Biochemist: The target is an MGMT family protein from Thermoprotei, possibly just one domain of it, and the binder is a nanobody.

Target: MAEIIYALVQLIPLGFVTTYGEIAKVLGLSPRYVGKVLSTNRKPIVIPCHRVIMSNRDIGSYTINERKSRYFKRRLLELENVKFTSKGKVSKECIIKLFDVFGG

Starting nanobody: QVQLAETGGGLVQPGGARTLSCAASESLSSFLIMGWYRQAPGKPRELVAEIFFDGKTDYGDSLKGRFTISRDNAANTVNLQMNNLAPEDTALYYCNALAIRGLQYVDYWGQGTQVTVSS

Modelled complex:
Amino acid sequence: MAEIIYALVQLIPLGFVTTYGEIAKVLGLSPRYVGKVLSTNRKPIVIPCHRVIMSNRDIGSYTINERKSRYFKRRLLELENVKFTSKGKVSKECIIKLFDVFGG
Amino acid sequence: QVQLAETGGGLVQPGGARTLSCAASESLSSFLIMGWYRQAPGKPRELVAEIFFDGKTDYGDSLKGRFTISRDNAANTVNLQMNNLAPEDTALYYCNALAIRGLQYVDYWGQGTQVTVSS
């Protein structure tokens, strides 16, 4: 199951994000379980889990090795040209609804 | 192997200032992030300041304004200016660098330099 979640995350294009809820909806899983699996990702260069955010468009937590920094996750997304609102939320235009892509 | 060497630690009076320097064994262009962490006895290691390859910076909570990170590409160093030091700033200060090696993020750490703020 973890491999399928990782494969789906690898399909998120540069400059876009999706939510834990969207991945969960596509796979018939809970968003909490999806979050738990992604937190164990040991290959963050290949599996871009930084492109998965919360449903309220908050970027959420991010940990790489010993580094715990929401700022690092934000920097990665900014380098990929993901846009943020003045309140620090990811702009709706950058969010892919995976169920619409794979459901349709 | 990447080596990071901290200098500038020591005893400082309350209200004083100090500059820490971190010399890297590779060009600073080899790193995505360089920064400073600190650890006081019995406390977890915490972020002090970091500087990204594009020059953007981030600081630990309540340290902004007192502490300033900068990088000197000619000297191949990352520097931490600390102002208005207080006893709560007493800690072992570590230089850190994050690089991409192959398909992994790799952290490198210095041995640390002690900063002690006397009363």

What is the site like?

Structural biologist: It combines target loops, around Arg42 to Val46 and Tyr62 to Ser69, with a helical surface bearing Tyr71, Phe72, Arg75, Leu76 and Leu79. Numbering runs sequentially along each chain, without an antibody scheme. Every structure and binding outcome here comes from computed models, with nothing measured.

Biochemist: The starting nanobody is our working design. What about valine in place of its Leu32, leucine in place of Phe53 and glycine in place of Asp58?

Structural biologist: Leu32 grazes the target's Phe72, Phe53 meets Leu79, and Asp58 lies against Tyr71. Predicted binding is weaker, with no reliable placement of the nanobody. All three side chains shrink, which may cost contact, but their effects cannot be separated.

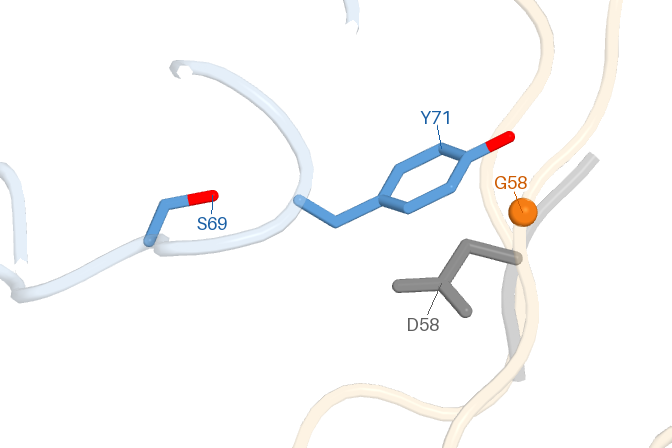
Glycine in place of Asp58 near Ser69 and Tyr71, with the old side chain gray, the new residue orange and target residues blue. Each close-up shows one of several predicted models, with close polar atoms joined by dashes; a bond that most other predictions lack is treated as absent in the text.

Biochemist: And tyrosine in place of Phe52?

Structural biologist: This CDR2 ring rests against the target's Tyr71, Phe72 and Arg75. The mutation is predicted to be harmless. Tyrosine keeps those contacts and hydrogen-bonds to Ser69 and the Phe72 backbone, perhaps only repaying the cost of taking its hydroxyl out of water. We keep phenylalanine.

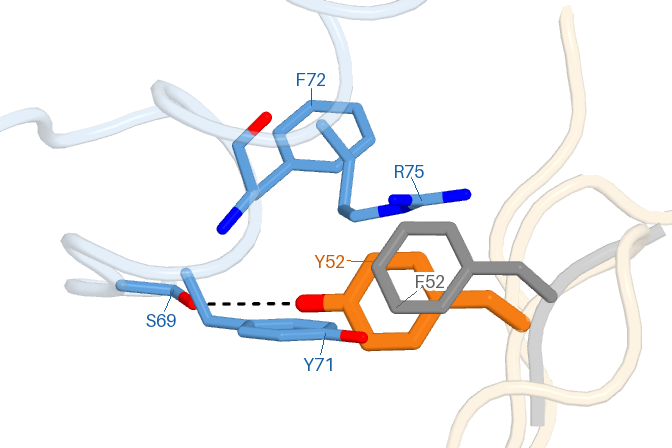
Tyrosine in place of Phe52, with target Ser69, Tyr71, Phe72 and Arg75.

Biochemist: What does asparagine in place of Asp107 do?

Structural biologist: Asp107, in CDR3, hydrogen-bonds to the target's Asn65 and forms a salt bridge with Arg67. The design ranks lower, and its pose is uncertain. Asparagine is similar in size but neutral, so the negative charge probably helps here.

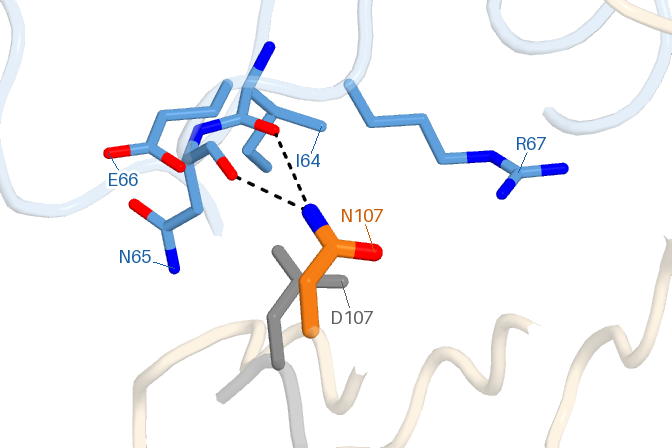
Asparagine in place of Asp107, with target Asn65 and Arg67.

Biochemist: Aspartate in place of Lys56, with tyrosine in place of Asn96?

Structural biologist: Lys56 lies against the target's Arg75 despite their like charges, and Asn96 hydrogen-bonds to Arg67. Predicted binding is about the same. Asp56 gains a salt bridge to Arg75 and a hydrogen bond to Tyr71, and Tyr96 still bonds to Arg67. However, the nanobody's Asp107 loses its salt bridge, so gains and losses may cancel. Neither mutation is kept.

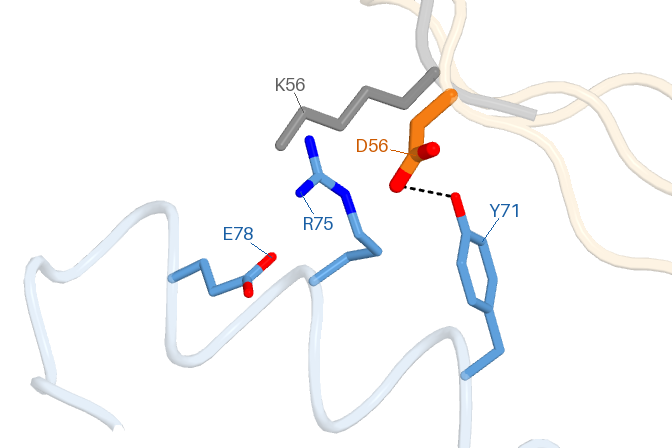
Aspartate in place of Lys56, with target Tyr71, Arg75 and Glu78.

Biochemist: How about threonine in place of Ile33, methionine in place of Phe52 and valine in place of Leu98?

Structural biologist: Ile33 in CDR1 and Leu98 in CDR3 both touch the target's Arg67 and Phe72, which Phe52 also helps to surround. This design underperforms in silico, without a dependable pose. Thinning the nonpolar cover around Phe72 is a plausible cause.

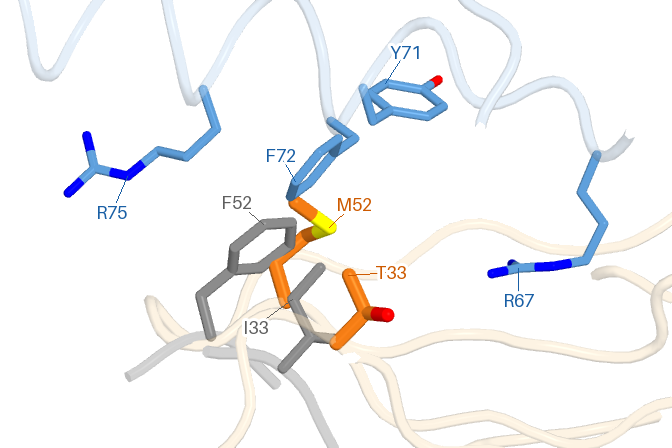
Methionine in place of Phe52 and threonine in place of Ile33, with target Arg67, Tyr71, Phe72 and Arg75.

Biochemist: Methionine in place of Leu98 and threonine in place of Ile100?

Structural biologist: Leu98 meets the target's Arg67 and Phe72, and Ile100 meets Ile45. The design ranks about level. Both replacements keep those partners, suggesting some latitude at these positions. The working design is unchanged.

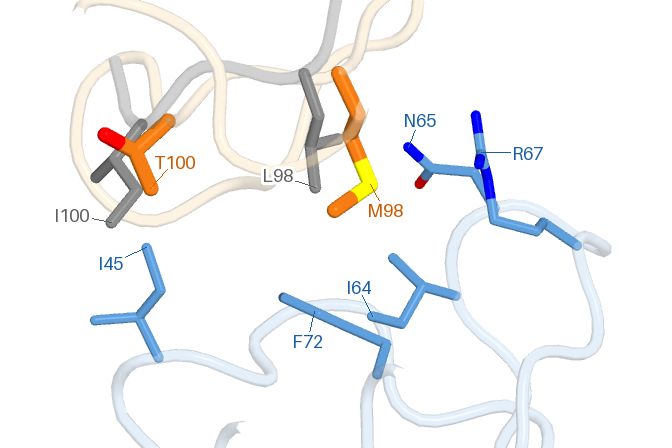
Methionine in place of Leu98 and threonine in place of Ile100, with target Ile45, Arg67 and Phe72.

Biochemist: And proline in place of Leu98?

Structural biologist: That removes the same leucine from the target's Arg67 and Phe72. Predicted binding is far weaker, and no credible complex emerges. Proline has little reach, lacks a backbone NH and restricts the chain, so it may distort CDR3.

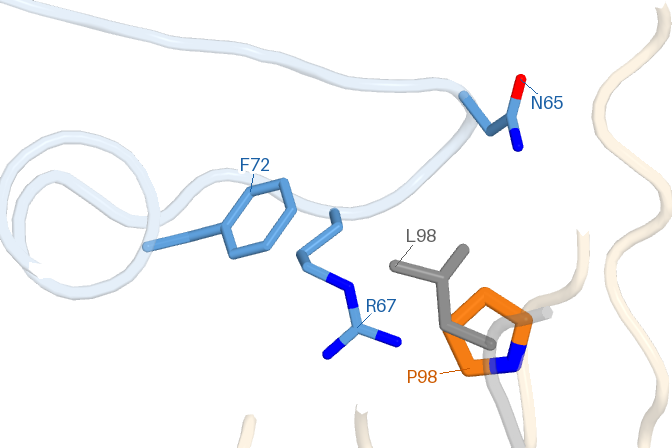
Proline in place of Leu98, overlaid on the earlier pose, with target Asn65, Arg67 and Phe72.

Biochemist: What about proline in place of Ile33 and arginine in place of Tyr105?

Structural biologist: Ile33 touches the target's Arg67 and Phe72. Tyr105, in CDR3, nestles among Pro44, Ile45, Ile64 and Phe72, with a backbone hydrogen bond to Asn65. The pair is predicted to be very harmful, leaving the pose unresolved. Either a strained CDR1 or a charge in that nonpolar pocket could be responsible.

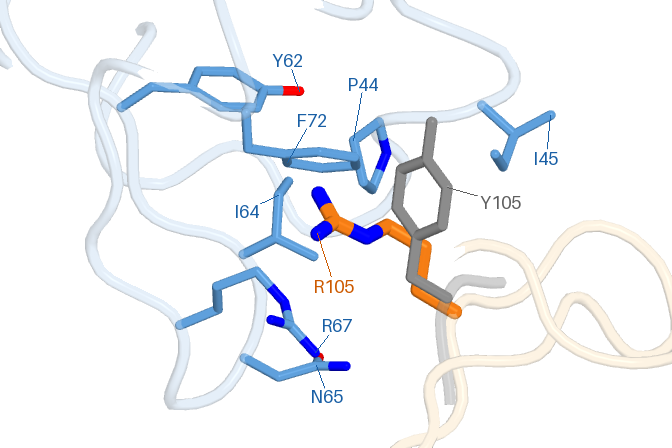
Arginine in place of Tyr105, overlaid on the earlier pose, with target Pro44, Ile45, Ile64 and Phe72.

Biochemist: Tryptophan in place of Tyr105, by itself?

Structural biologist: The tyrosine occupies that pocket between the target's loops and Phe72. With tryptophan, the nanobody is predicted to bind worse and cannot be placed reliably. The double ring is probably too bulky.

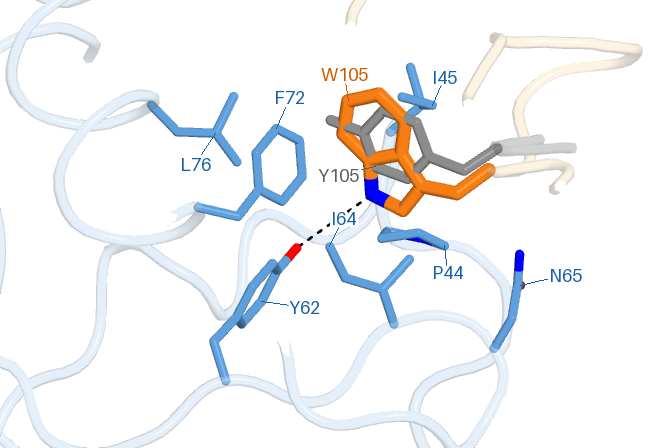
Tryptophan in place of Tyr105, with target Pro44, Ile45, Ile64 and Phe72.

Biochemist: Glutamate in place of Asp58 and arginine in place of Leu98?

Structural biologist: Asp58 contacts the target's Tyr71, while Leu98 contacts Arg67 and Phe72. This outperforms the working design in silico and replaces it. The longer Glu58 reaches Arg75 for a salt bridge. Arg98 keeps leucine's partners, adds Ile64 and hydrogen-bonds to its backbone, though it brings a positive charge near Arg67. In the nanobody's framework, Tyr37 gains a bond to the target's Lys68 backbone, and Leu47 meets Tyr71. Extra reach may explain the gain, but neither mutation can be credited alone.

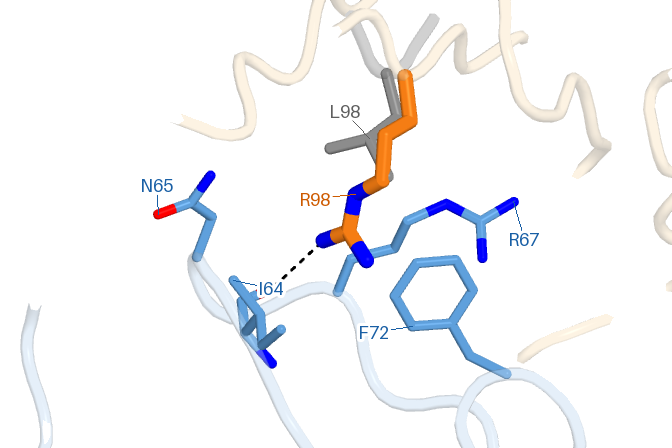
Arginine in place of Leu98, with target Ile64, Asn65, Arg67 and Phe72.

Biochemist: Serine in place of Thr57, asparagine in place of Glu58 and phenylalanine in place of Tyr105?

Structural biologist: Thr57 only brushes the target's Arg75, Glu58 pairs with it and touches Tyr71, and Tyr105 sits in its pocket. Predicted binding is stronger, so all three carry forward. Ser57 grazes Tyr71, and Asn58 stays against it but gives up the salt bridge. Phe105 keeps tyrosine's contacts and adds Leu76. The nanobody's Ile33, Glu50 and Lys56 now engage Tyr71, while the recent Tyr37 backbone bond and Leu47 contact disappear. A ring without a hydroxyl may suit the nonpolar pocket better, although that change is not isolated.

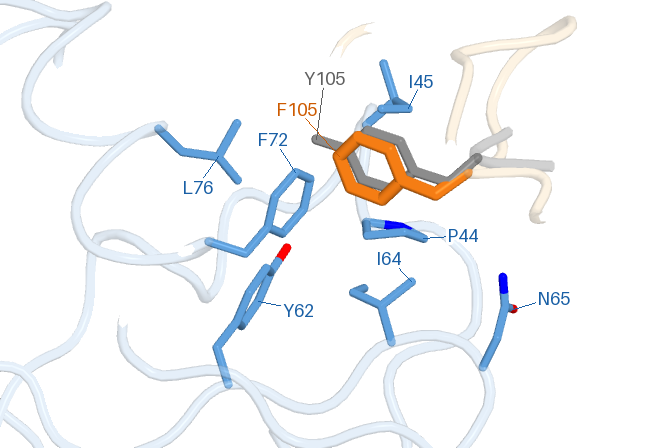
Phenylalanine in place of Tyr105, with target Pro44, Ile45, Ile64, Phe72 and Leu76.

Biochemist: What happens with threonine in place of Leu103?

Structural biologist: Leu103, in CDR3, leans on the target's Val46. The mutation is predicted to be helpful and joins the working design. Thr103 retains Val46, adds Lys43 and makes a backbone-to-backbone hydrogen bond with Ile45. Its shorter, branched side chain may let the two loops align more closely.

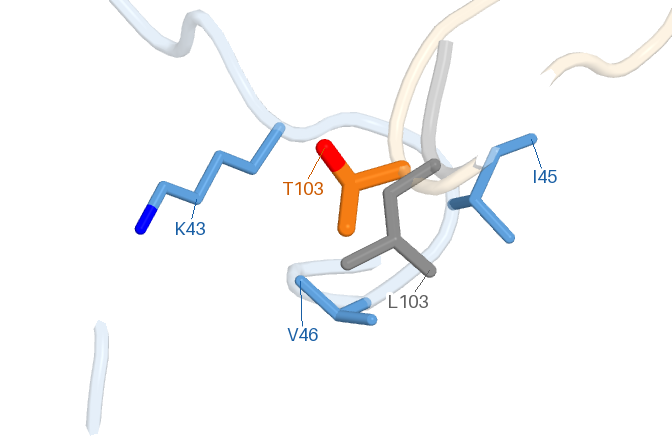
Threonine in place of Leu103, with target Lys43, Ile45 and Val46.

Biochemist: Serine in place of Phe52, tyrosine in place of Lys56 and isoleucine in place of Gln104?

Structural biologist: Phe52 now covers the target's Phe72 and Arg75. Lys56 lies along Arg75, with a backbone hydrogen bond to Tyr71, and Gln104 skims Arg42, Pro44 and Ile45. The design ranks lower. Tyr56 keeps lysine's contacts without the repulsion, and Ile104 remains peripheral. Ser52 hydrogen-bonds to Arg75 but leaves Phe72, making the missing ring the likeliest cause.

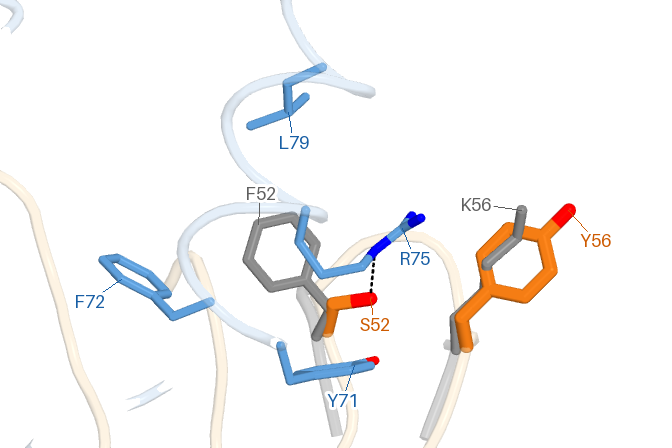
Tyrosine in place of Lys56 and serine in place of Phe52, with target Tyr71, Phe72 and Arg75.

Biochemist: Asparagine in place of Phe52, serine in place of Gly102 and methionine in place of Phe105?

Structural biologist: The phenylalanines both contact the target's Phe72, while Gly102 makes only glancing contact with Ile45. The nanobody is predicted to bind much worse, with no trustworthy pose. Losing both rings probably strips away central packing.

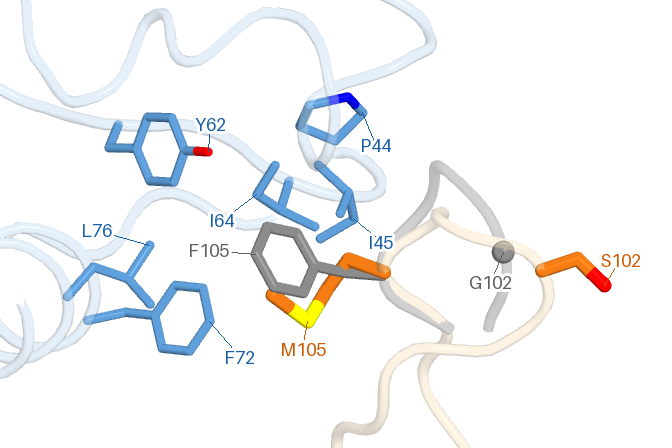
Methionine in place of Phe105 and serine in place of Gly102, overlaid on the earlier pose, with target Ile45, Ile64 and Phe72.

Biochemist: Leucine in place of Gly102, with proline in place of Asp107?

Structural biologist: Gly102 sits at the edge of the target's Ile45, and Asp107 holds Asn65 and Arg67. The design ranks far lower, and its docking is unsettled. Proline cannot make aspartate's side-chain bonds, and either mutation might reshape CDR3.

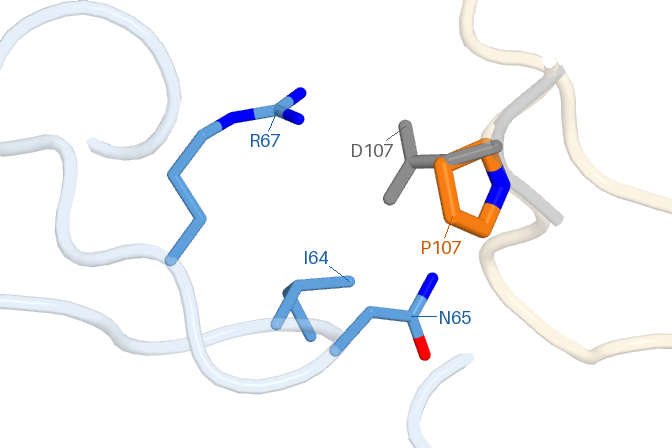
Proline in place of Asp107, overlaid on the earlier pose, with target Ile64, Asn65 and Arg67.

Biochemist: Aspartate in place of Phe53, tyrosine in place of Asn58 and isoleucine in place of Phe105?

Structural biologist: Phe53 touches the target's Leu79, Asn58 touches Tyr71, and Phe105 fills the pocket. Predicted binding is much weaker, with no clear arrangement of the complex. A charge beside Leu79, crowding at Tyr71 or a poorly filled pocket could each contribute.

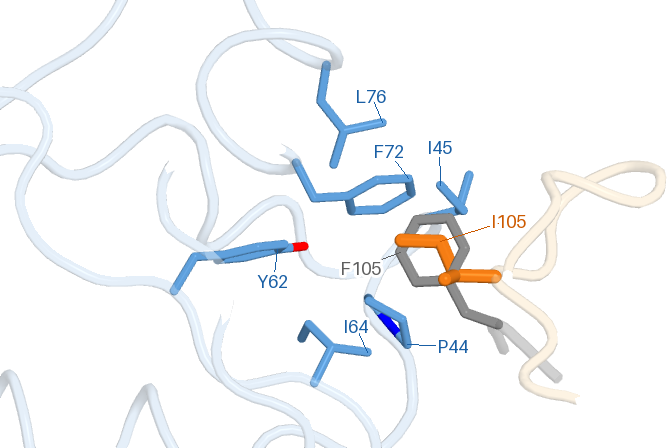
Isoleucine in place of Phe105, with target Pro44, Ile45, Ile64, Phe72 and Leu76.

Biochemist: Tyrosine in place of Arg98, leucine in place of Ile100 and leucine in place of Val106?

Structural biologist: Arg98 contacts the target's Ile64 and Phe72 and bonds to the Ile64 backbone. Ile100 meets Ile45, and Val106 hardly reaches Asn65. This underperforms badly in silico and yields no convincing pose. A rigid ring may not fit where flexible arginine does, though the other mutations could share the blame.

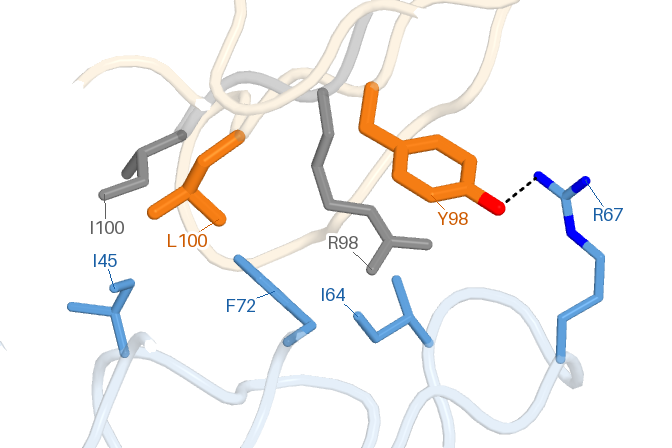
Tyrosine in place of Arg98 and leucine in place of Ile100, with target Ile45, Ile64, Arg67 and Phe72.

Biochemist: Leucine in place of Phe52, alone?

Structural biologist: The ring lies against the target's Phe72 and Arg75. The mutation is predicted to be strongly harmful, and the nanobody's position becomes uncertain. Since tyrosine is tolerated in the starting design, this spot seems to need a flat aromatic face, beyond simple hydrophobicity.

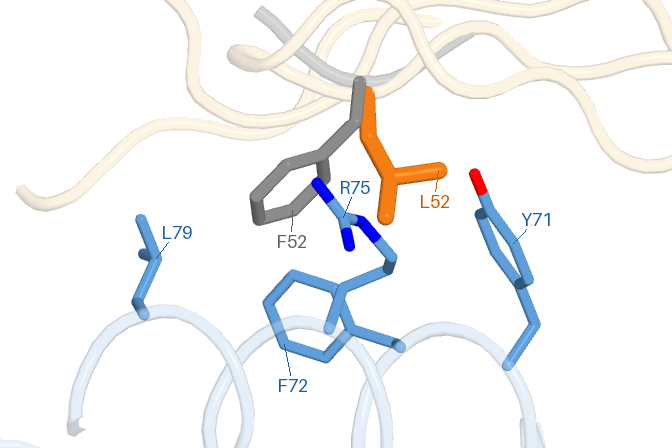
Leucine in place of Phe52, overlaid on the earlier pose, with target Tyr71, Phe72 and Arg75.

Biochemist: And serine in place of Phe105?

Structural biologist: Phe105 touches the target's Pro44, Ile45, Ile64, Phe72 and Leu76. The design ranks far lower and lacks a reliable pose. Small, polar serine presumably leaves the pocket empty.

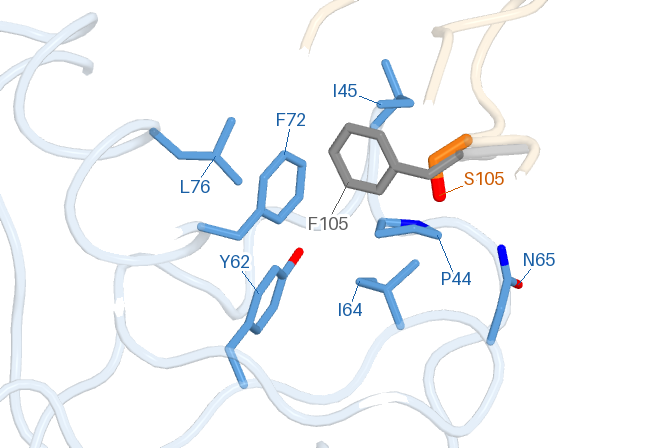
Serine in place of Phe105, overlaid on the earlier pose, with target Pro44, Ile45, Ile64, Phe72 and Leu76.

Biochemist: Which design comes out best overall?

Structural biologist: The one carrying Ser57, Asn58, Arg98, Thr103 and Phe105. It is predicted to bind far better than the starting nanobody, with a confidently modeled interface.

Final nanobody: QVQLAETGGGLVQPGGARTLSCAASESLSSFLIMGWYRQAPGKPRELVAEIFFDGKSNYGDSLKGRFTISRDNAANTVNLQMNNLAPEDTALYYCNARAIRGTQFVDYWGQGTQVTVSS

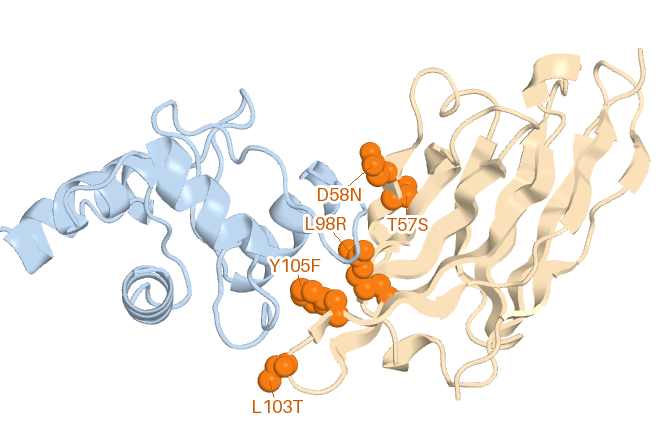
The whole final complex, with the target pale blue, the nanobody pale orange and side chains that differ from the start as orange spheres.

Biochemist: So what does this target want from a binder?

Structural biologist: The predictions favor aromatic rings around the target's Phe72: phenylalanine or tyrosine at nanobody position 52, and phenylalanine in the pocket at 105. They favor threonine at 103, where the backbone pairs with the target's Ile45, and aspartate at 107, facing Asn65 and Arg67. Position 98 appears to suit a flexible side chain of some length, with arginine reaching the target's Ile64 backbone. The nanobody's Ile33, Phe53 and Asp54 support the helical side, meeting Phe72, Leu79 and Arg75 respectively.

The models argue against proline at 98, leucine at 52, tryptophan or serine at 105, and neutralizing Asp107. Extra hydrogen bonds or salt bridges do not guarantee better predicted binding, and the favored designs all keep their rings against the target's Phe72.